Target, the DnaA N-terminal domain-containing protein from Orientia tsutsugamushi: MRYELCIATILNSYKLYHLMNQNKLLIAQRSIKKVVQQQISDEDYLSELSKELGSNSILFKVRKYILQHYKYEQVIDKIWFSELENVNEDNVNKKIFIKALTSFEDSYIKSNYKPILEHAFEAQGFSFELVKFIAS

Starting minibinder: MSLEEKEAFLALLKYDKGLAERRLENALNSKDKSPDAKTNIKFIRAELKSKEKQIKETERAIKKMKQ

Backbone model:
């Protein structure tokens, strides 16, 4: 039901920010605002992303491909793909090295989104590897 | 992972599964019958199968922790 979807969205946002921040109340407030305010057109969303990452960024092109070609929701991109970092490009072997922000996100992405990411990177002419999370 | 964290993870899995189910429904109702469209459906079904497995595993873990 719609209320169950809203609750799951709030819990999802709360879980992610809880793992990254210790202030649970502030995280919950920010997460609720993000969920409520995420209803913009895909065109406007991608325009903002392009300004942030650059239109020639491989990560921008991959995230755009997943949104437009695979019809993924903006919220999935914001939760799971927005904190991916391009840490190295091997243009000779056409391979991109990507790092997730946390080991939790790394594990979730590997279990749930790796095939989609592989296909989206291949569409841009690249393979990719998720760099293992190293505890500091 | 604490019980509270596992319950939050279960809610996340169910939410993401619901989104994938919506994507599957839209893809099946689409008139696009291209090989690319068929490949997309295959990816969505694999995603759903993975999330269903993770949901069952997480539910069993939560039940065990409540005993």
């Amino acid at each position: 039901m719609r209320y169950e979807l809203c609750i799951a969205t709030i819990l999802n946002s709360y879980k992610l920010y809880h793992l990254m921040n210790q202030n649970k109340l502030l995280i919950a407030q920010r997460s609720i605002k993000k969920v409520v305010q995420q209803q913009i057109s895909d065109e406007d969303y991608l325009s903002e992303l392009s300004k942030e990452l650059g239109s020639n960024s491989i990560l921008f092109k991959v995230r755009k491909y997943i949104l437009q070609h695979y019809k993924y929701e903006q919220v999935i991109d914001k939760i799971w793909f927005s904190e991916l970092e391009n840490v190295n490009e091997d243009n000779v072997n056409k391979k991109i090295f990507i790092k997730a922000l946390t080991s939790f996100e790394d594990s979730y992405i590997k279990s749930n989104y790796k095939p989609i990411l592989e296909h989206a990177f291949e569409a841009q002419g690249f393979s990719f590897e998720l760099v293992k999370f190293i505890a500091s | 992972m604490s019980l509270e964290e596992k319950e939050a993870f279960l809610a996340l899995l169910k939410y993401d599964k619901g989104l994938a189910e919506r994507r599957l429904e839209n893809a099946l109702n689409s008139k696009d019958k291209s090989p690319d469209a068929k490949t997309n459906i295959k990816f969505i079904r694999a995603e759903l199968k993975s999330k269903e497995k993770q949901i069952k595993e997480t539910e069993r873990a939560i039940k065990k922790m409540k005993q």

All structures and changes in binding described here are computed predictions, not measurements.

## Mutant 1: Ala11 and Asp16

Binder Ala11 has no stable partner on the target, while Asp16, also on helix 1, hydrogen-bonds to target Trp80, Tyr108 and Tyr113. Would one anticipate that p.Ala11Glu/p.Asp16Glu binds less well than the starting design?

No; much better binding is predicted, and this mutant becomes the current lead. The binder repositions, and Glu16 keeps those hydrogen bonds while also packing against target Ile76, Trp80 and Tyr108. Glu11 finds no lasting contact. The longer reach of Glu16 may suit this aromatic cluster, but neither swap can be credited separately.

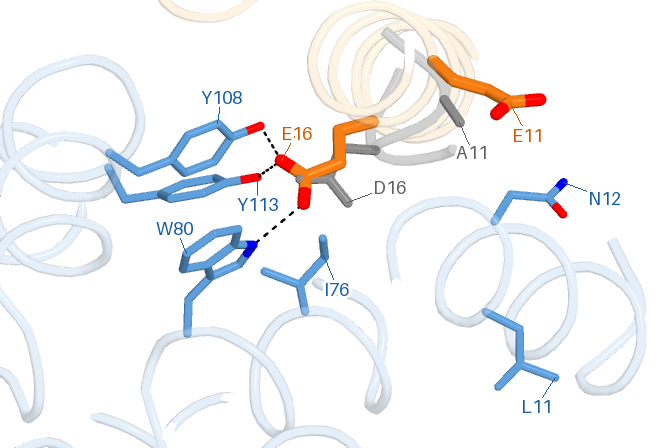
The p.Ala11Glu/p.Asp16Glu swaps, with old side chains in gray, new ones in orange, and target residues including Ile76, Trp80, Tyr108 and Tyr113 in blue. Each close-up shows one of several predicted models, with close polar atoms joined by dashes; some don't hold up in repeat predictions, and the text doesn't count them.

## Mutant 2: Leu12

Leu12, on the binder's first helix, rests against target Trp80 and Tyr108. Does p.Leu12Ala improve recognition of the target?

No, predicted recognition worsens. The binder settles differently, with its Ala12 against target Leu11 and its Tyr15 against target Ile7. A methyl group is probably too small to cover the aromatic surface that leucine reaches.

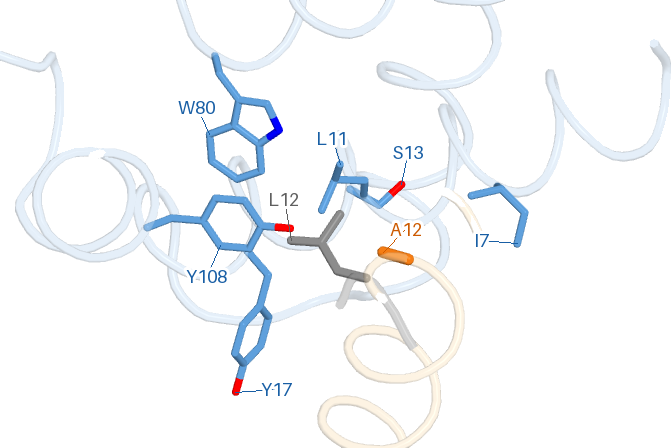
The p.Leu12Ala swap, shown with target Ile7, Leu11, Trp80 and Tyr108.

## Mutant 3: Glu5 and Glu16

In binder helix 1, Glu5 makes no consistent contact, whereas Glu16 hydrogen-bonds to target Trp80, Tyr108 and Tyr113. Does p.Glu5Ile/p.Glu16Met cost us anything in binding?

Yes, some binding is predicted to be lost. In an altered pose, Ile5 grazes target Ser13, and Met16 still lies against target Ile76, Trp80 and Tyr108 but forms no hydrogen bonds. Losing the carboxylate is a plausible cause, though the swap at position 5 may contribute.

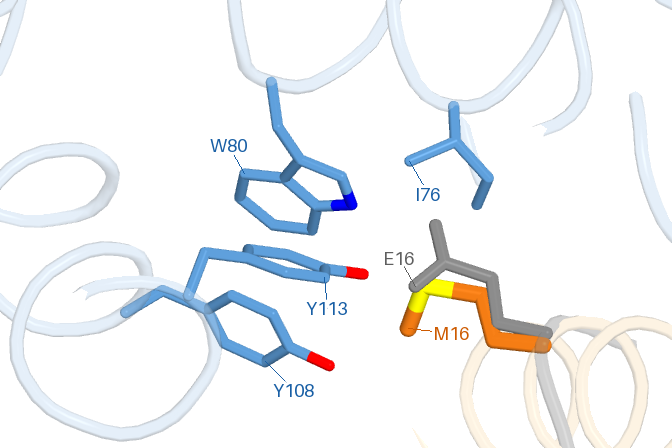
The p.Glu16Met swap among target Ile76, Trp80, Tyr108 and Tyr113, with the old binder overlaid on the new pose.

## Mutant 4: Glu47

Glu47, on binder helix 2, hydrogen-bonds to target Tyr72. Does p.Glu47Ile weaken or strengthen the association?

It weakens the modelled association greatly. Ile47 only brushes target Tyr72 and Asn112, and binder Lys51 stops packing against Asn112. Isoleucine's side chain cannot accept a hydrogen bond, and new contacts elsewhere, such as binder Lys51 bonding to target Tyr108, apparently fail to compensate.

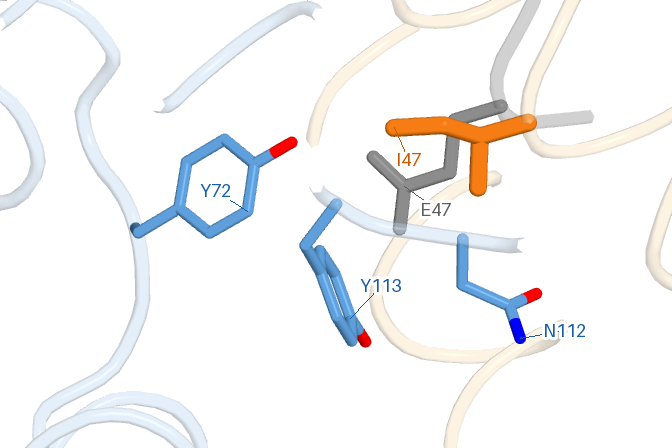
The p.Glu47Ile swap beside target Tyr72, Asn112 and Tyr113.

## Mutant 5: Arg22

Binder Arg22 sits on helix 1 without a regular target partner. How does p.Arg22Lys affect the thermodynamic favourability of binding?

It is predicted to be essentially unaffected, so the current lead stays. Lys22 has no regular partner either, and exchanging one positive side chain for another here probably changes little that the target encounters.

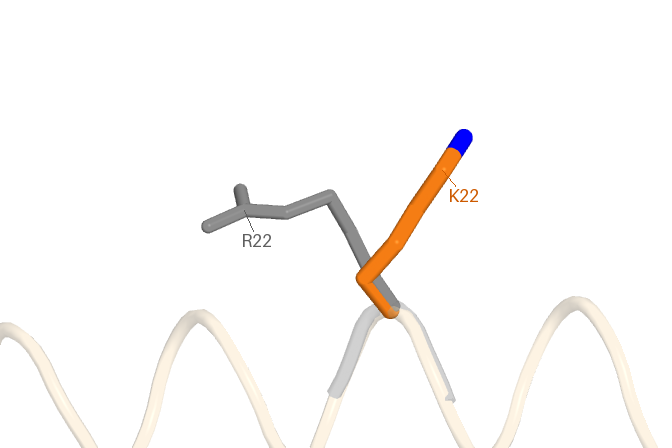
The p.Arg22Lys swap, with the old binder overlaid on the new pose and no target residue near enough to draw.

## Mutant 6: Phe43

Phe43, on binder helix 2, lies against target Tyr70, Pro115, Ile116 and His119. Would one anticipate that p.Phe43His binds less well than the current lead?

No, comparable binding is expected, and the swap is not kept. His43 gives up Tyr70, retains the other packing partners and hydrogen-bonds to His119. Binder Ser50 also gains a bond to target Asn112. The polar gains may roughly offset the reduced hydrophobic contact.

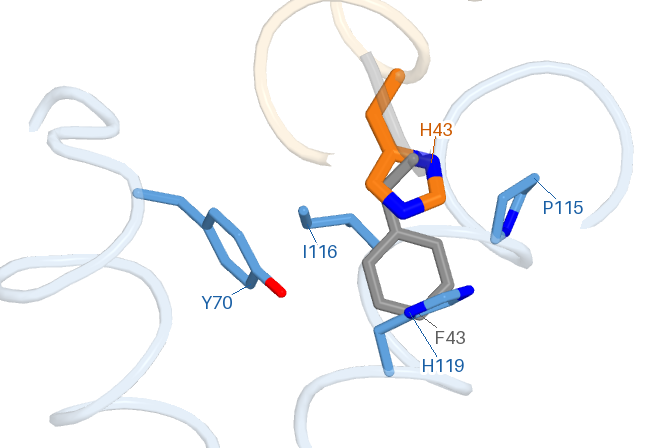
The p.Phe43His swap with target Tyr70, Pro115, Ile116 and His119.

## Mutant 7: Asp36

Asp36, in the binder's second helix, touches target His69. Does p.Asp36Gln confer better recognition of the target?

No; predicted recognition is about the same, and Asp36 stays. Gln36 maintains the contact and adds a hydrogen bond to His69. Such a bond may bring little net gain when both partners could otherwise bond to water.

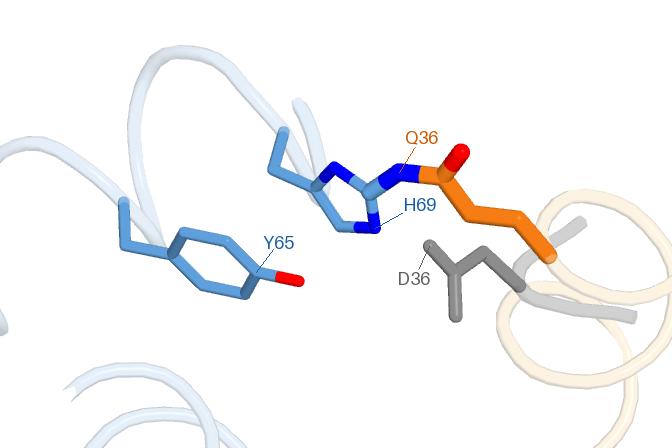
The p.Asp36Gln swap near target Tyr65 and His69.

## Mutant 8: Asn40

Binder Asn40, a turn further along helix 2, leans on target Tyr70. Does p.Asn40Leu cost us any binding?

No cost is predicted; binding holds, and the current lead is unchanged. Leu40 meets the same tyrosine, suggesting that this contact accepts polar and nonpolar side chains of similar size.

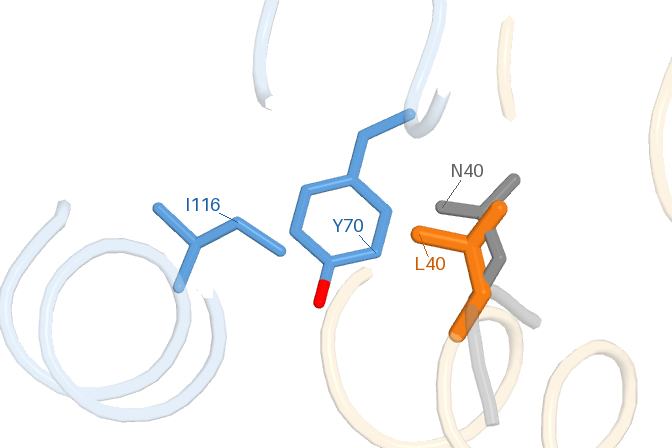
The p.Asn40Leu swap with target Tyr70 and Ile116.

## Mutant 9: Gln54

Gln54, on binder helix 2, hydrogen-bonds to target Asn112. Does p.Gln54Val weaken or strengthen the association?

It weakens it sharply in the prediction. Val54 has no sustained target contact, the binder shifts, and its Lys51 no longer packs against Asn112, although its Ser50 gains a bond there. Glutamine's reach and amide group, both absent from valine, probably help hold this part of the helix in place.

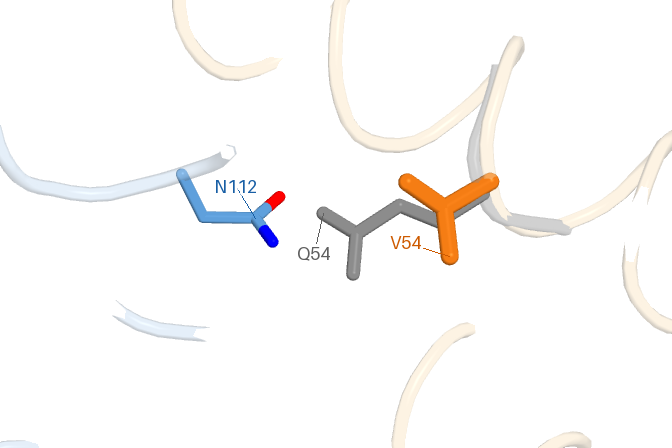
The p.Gln54Val swap and target Asn112, with the old binder overlaid on the new pose.

## Mutant 10: Phe43

The ring of binder Phe43 contacts target Tyr70, Pro115, Ile116 and His119. How does p.Phe43Thr affect the favourability of binding?

Computed favourability goes up, and this mutant becomes the current lead. Thr43 packs against Pro115, Ile116 and His119 and hydrogen-bonds to His119, while binder Asp36 gains a bond to target His69. Histidine at position 43 has the same partners without the benefit, so the His119 bond alone is an unlikely explanation. Threonine's smaller size may allow an easier fit.

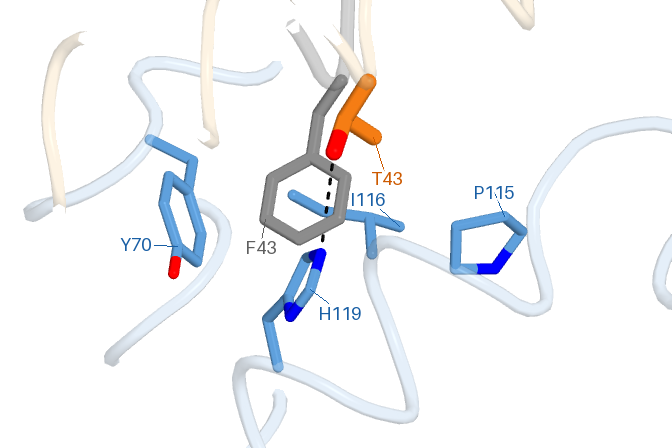
The p.Phe43Thr swap among target Tyr70, Pro115, Ile116 and His119.

## Mutant 11: Leu19 and Glu47

Binder Leu19, on helix 1, sits against target Glu73 and Ile76, while binder Glu47 bonds to target Tyr72 and rests on Tyr113. Would one anticipate weaker binding from p.Leu19Val/p.Glu47Asn?

Yes, far weaker binding is predicted. The binder cannot be placed reliably, so its new contacts are unknown. Both side chains are shorter and may fall short of their partners, but their effects cannot be separated.

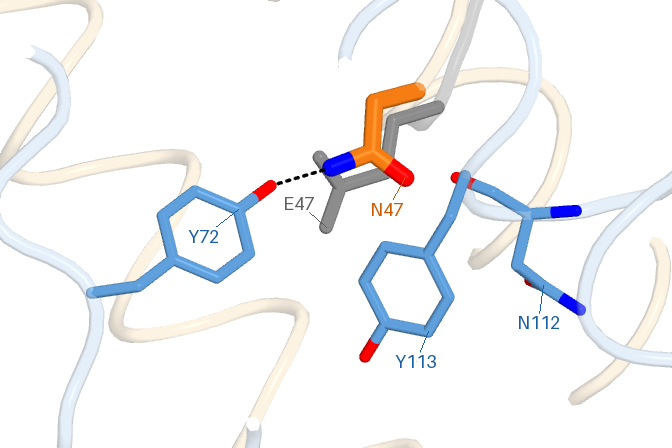
The p.Glu47Asn swap with target Tyr72, Asn112 and Tyr113.

## Mutant 12: Asn40

In the current lead, binder Asn40 still contacts target Tyr70. Does p.Asn40Gln improve recognition?

No; modelled recognition hardly changes, and the swap is left behind. Gln40 keeps the packing and hydrogen-bonds to the Tyr70 backbone, while binder Glu5 meets target Gln22. With asparagine, leucine and glutamine performing alike, position 40 appears tolerant.

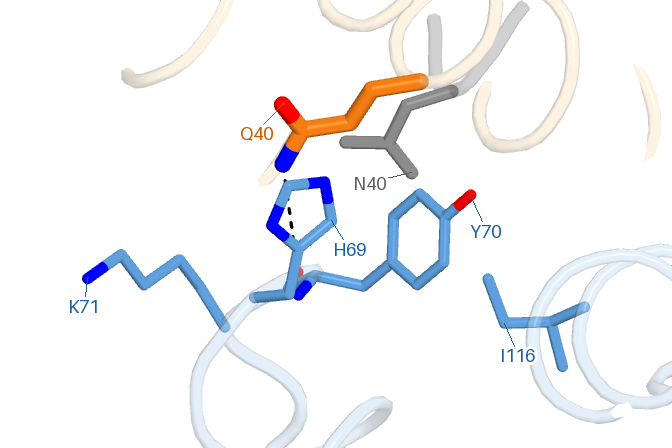
The p.Asn40Gln swap near target His69, Tyr70, Lys71 and Ile116.

## Mutant 13: Glu5 and Glu16

Binder Glu5 now skims target Leu16 and Leu19, while binder Glu16 bonds to target Trp80, Tyr108 and Tyr113. Does p.Glu5Val/p.Glu16Met cost us anything?

Yes, a great deal of predicted binding is lost. The binder moves, bringing Val5 against target Tyr14 and Tyr17, and its Thr43 parts from target His119. Met16 preserves glutamate's packing without its hydrogen bonds. Both mutants carrying Met16 fare worse, which suggests those bonds matter, although each also alters position 5.

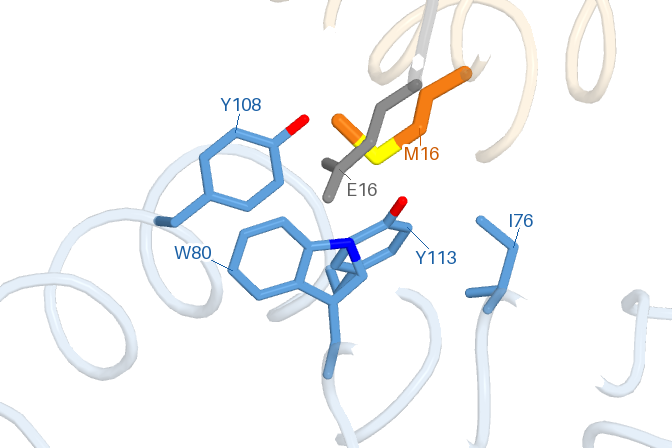
The p.Glu16Met swap with target Ile76, Trp80, Tyr108 and Tyr113.

## Mutant 14: Leu12 and Arg23

On binder helix 1, Leu12 touches target Trp80, and Arg23 forms a hydrogen bond with target Tyr72 and a salt bridge with target Glu73. Does p.Leu12His/p.Arg23Ile weaken or strengthen the association?

It is predicted to weaken it severely, leaving no trustworthy arrangement to inspect. A more polar residue beside Trp80 and the loss of positive charge beside Glu73 could each be responsible.

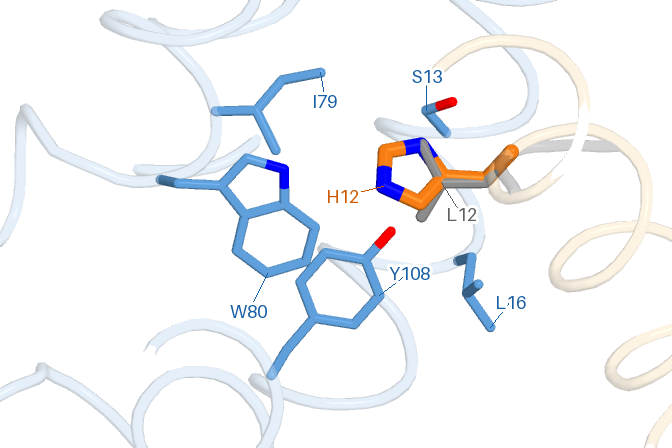
The p.Leu12His swap overlaid on the earlier design's pose, with target residues including Ile79, Trp80 and Tyr108.

## Mutant 15: Thr43 and Glu47

Binder Thr43 engages target Pro115, Ile116 and His119, and binder Glu47 engages target Tyr72 and Tyr113. How does p.Thr43Asp/p.Glu47Ile affect the favourability of binding?

Predicted favourability drops steeply, and the binder's placement becomes uncertain. Ile47 alone is very damaging in mutant 4 and may suffice here. A charged aspartate beside nonpolar Pro115 and Ile116 could add a penalty, but it is not tested separately.

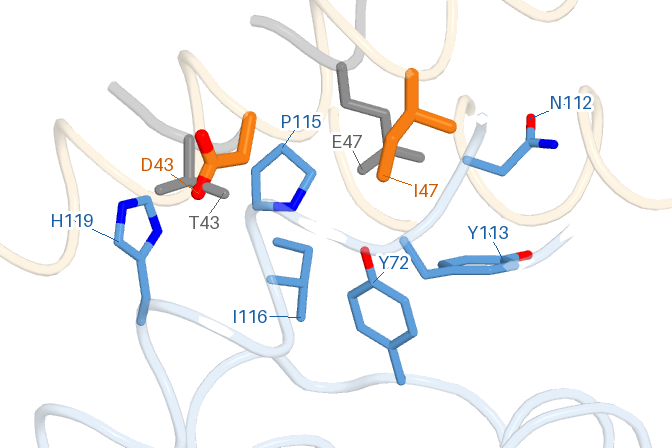
The p.Thr43Asp/p.Glu47Ile swaps with target Tyr72, Asn112, Tyr113, Pro115, Ile116 and His119.

## Mutant 16: Glu47

Binder Glu47 hydrogen-bonds to target Tyr72 and lies along target Tyr113. Would one anticipate that p.Glu47Asp binds less well than the current lead?

Yes, weaker binding is expected. Asp47 makes only glancing contact with target Asn112. Binder Arg23 also loses its bond to Tyr72, and binder Lys51 its bond to Tyr113. Aspartate keeps the charge but is one methylene shorter, so reach seems important both for this residue and for the surrounding network.

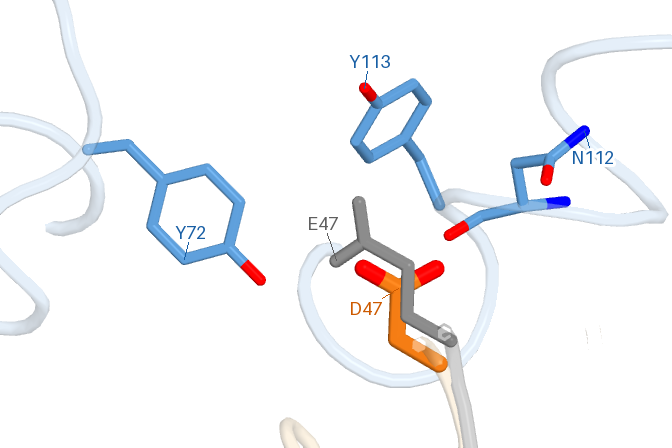
The p.Glu47Asp swap beside target Tyr72, Asn112 and Tyr113.

## Mutant 17: Arg23

Binder Arg23 packs against target Tyr72 and Glu73, hydrogen-bonding to the first and pairing its charge with the second. Does p.Arg23Asn confer improved recognition?

No, predicted recognition becomes far worse, and no dependable pose emerges. This single swap isolates position 23: short, neutral asparagine presumably replaces neither arginine's reach nor its salt bridge.

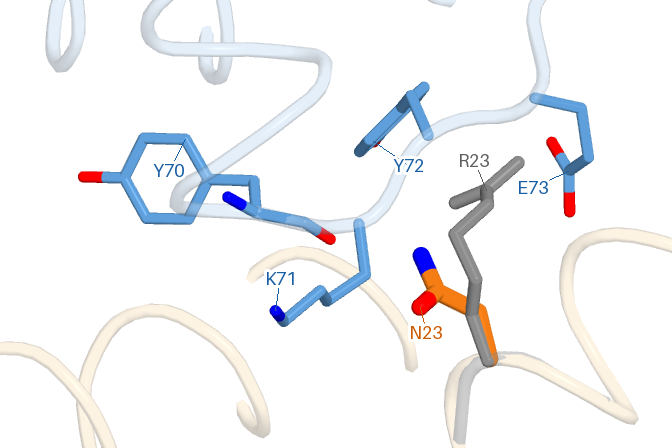
The p.Arg23Asn swap overlaid on the earlier design's pose, with target Tyr70, Lys71, Tyr72 and Glu73.

## Mutant 18: Ser50

Ser50, on binder helix 2, hydrogen-bonds to target Asn112 and the backbone of target Ser111. Does p.Ser50Ala cost us anything in binding?

No, it gains predicted binding and becomes the current lead. Ala50 touches those residues only lightly, so the contacts do not explain the gain. Alanine's preference for helices, or the lower cost of removing water from a methyl group, might contribute.

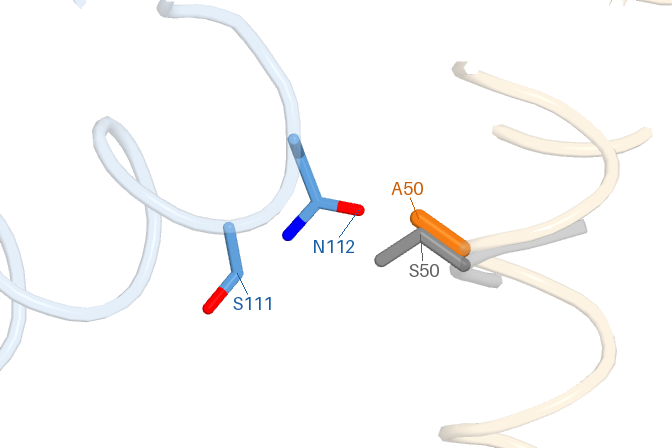
The p.Ser50Ala swap next to target Ser111 and Asn112.

## Mutant 19: Ala8

Ala8, on binder helix 1, makes faint contact with target Ser13 and Leu16. Does p.Ala8Ser weaken or strengthen the association?

It does neither appreciably in the prediction, so Ala8 stays. Ser8 has no persistent target partner, consistent with a peripheral position where a hydroxyl adds little.

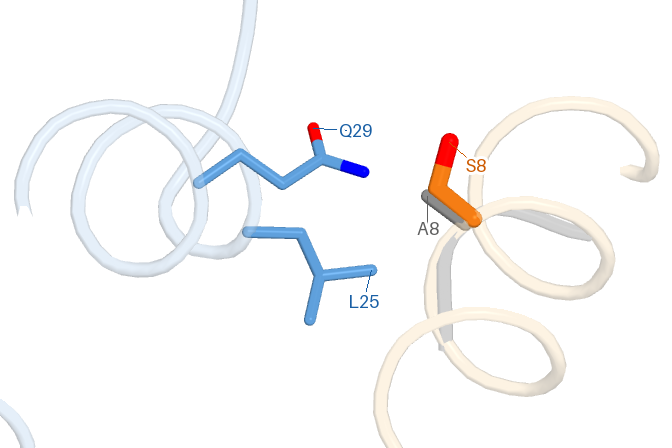
The p.Ala8Ser swap with target Leu25 and Gln29, the old binder overlaid on the new pose.

## What the predictions favor

The best design overall is mutant 18, carrying p.Ala11Glu/p.Asp16Glu/p.Phe43Thr/p.Ser50Ala: MSLEEKEAFLELLKYEKGLAERRLENALNSKDKSPDAKTNIKTIRAELKAKEKQIKETERAIKKMKQ

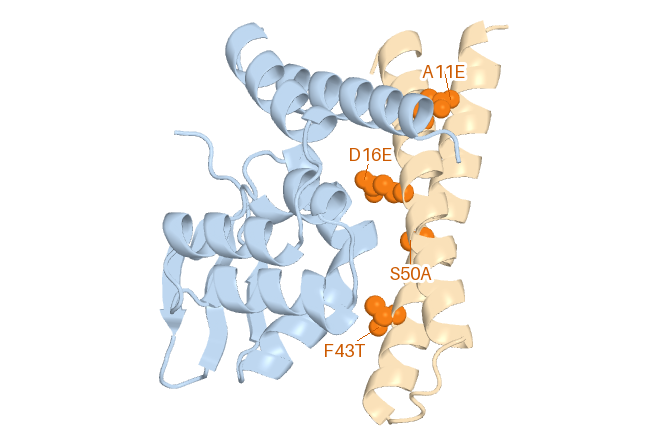
The whole final complex, with the target in pale blue, the binder in pale orange and side chains that differ from the start as orange spheres.

This design is predicted to bind far better than the starting one, through a confidently modelled interface.

The predictions favor long polar side chains that reach the target's hydrogen-bonding groups. On helix 1, these are Glu16, directed at target Trp80, Tyr108 and Tyr113, and Arg23, at target Tyr72 and Glu73. On helix 2, they are Glu47, at target Tyr72, and Gln54, at target Asn112. The evidence for Glu16 comes only from paired swaps, and binder Lys51 joins this network but is never varied.

Hydrophobic packing supports these bonds, with leucine favored over alanine at binder position 12, against target Trp80 and Tyr108. Binder Phe9 and Leu19 also pack at the interface, though their individual contributions are untested. Small residues do best at two sites on helix 2: threonine at 43, facing target Pro115, Ile116 and His119, and alanine at 50, facing target Ser111 and Asn112.

Binder positions 8, 22, 36 and 40 tolerate the swaps tried, and extra hydrogen bonds from glutamine at 36 or 40 bring no clear predicted gain. The predictions argue against trimming Leu12 to alanine, shortening Arg23 or Glu47, and putting hydrophobic side chains in place of Glu47, Gln54 or, probably, Glu16.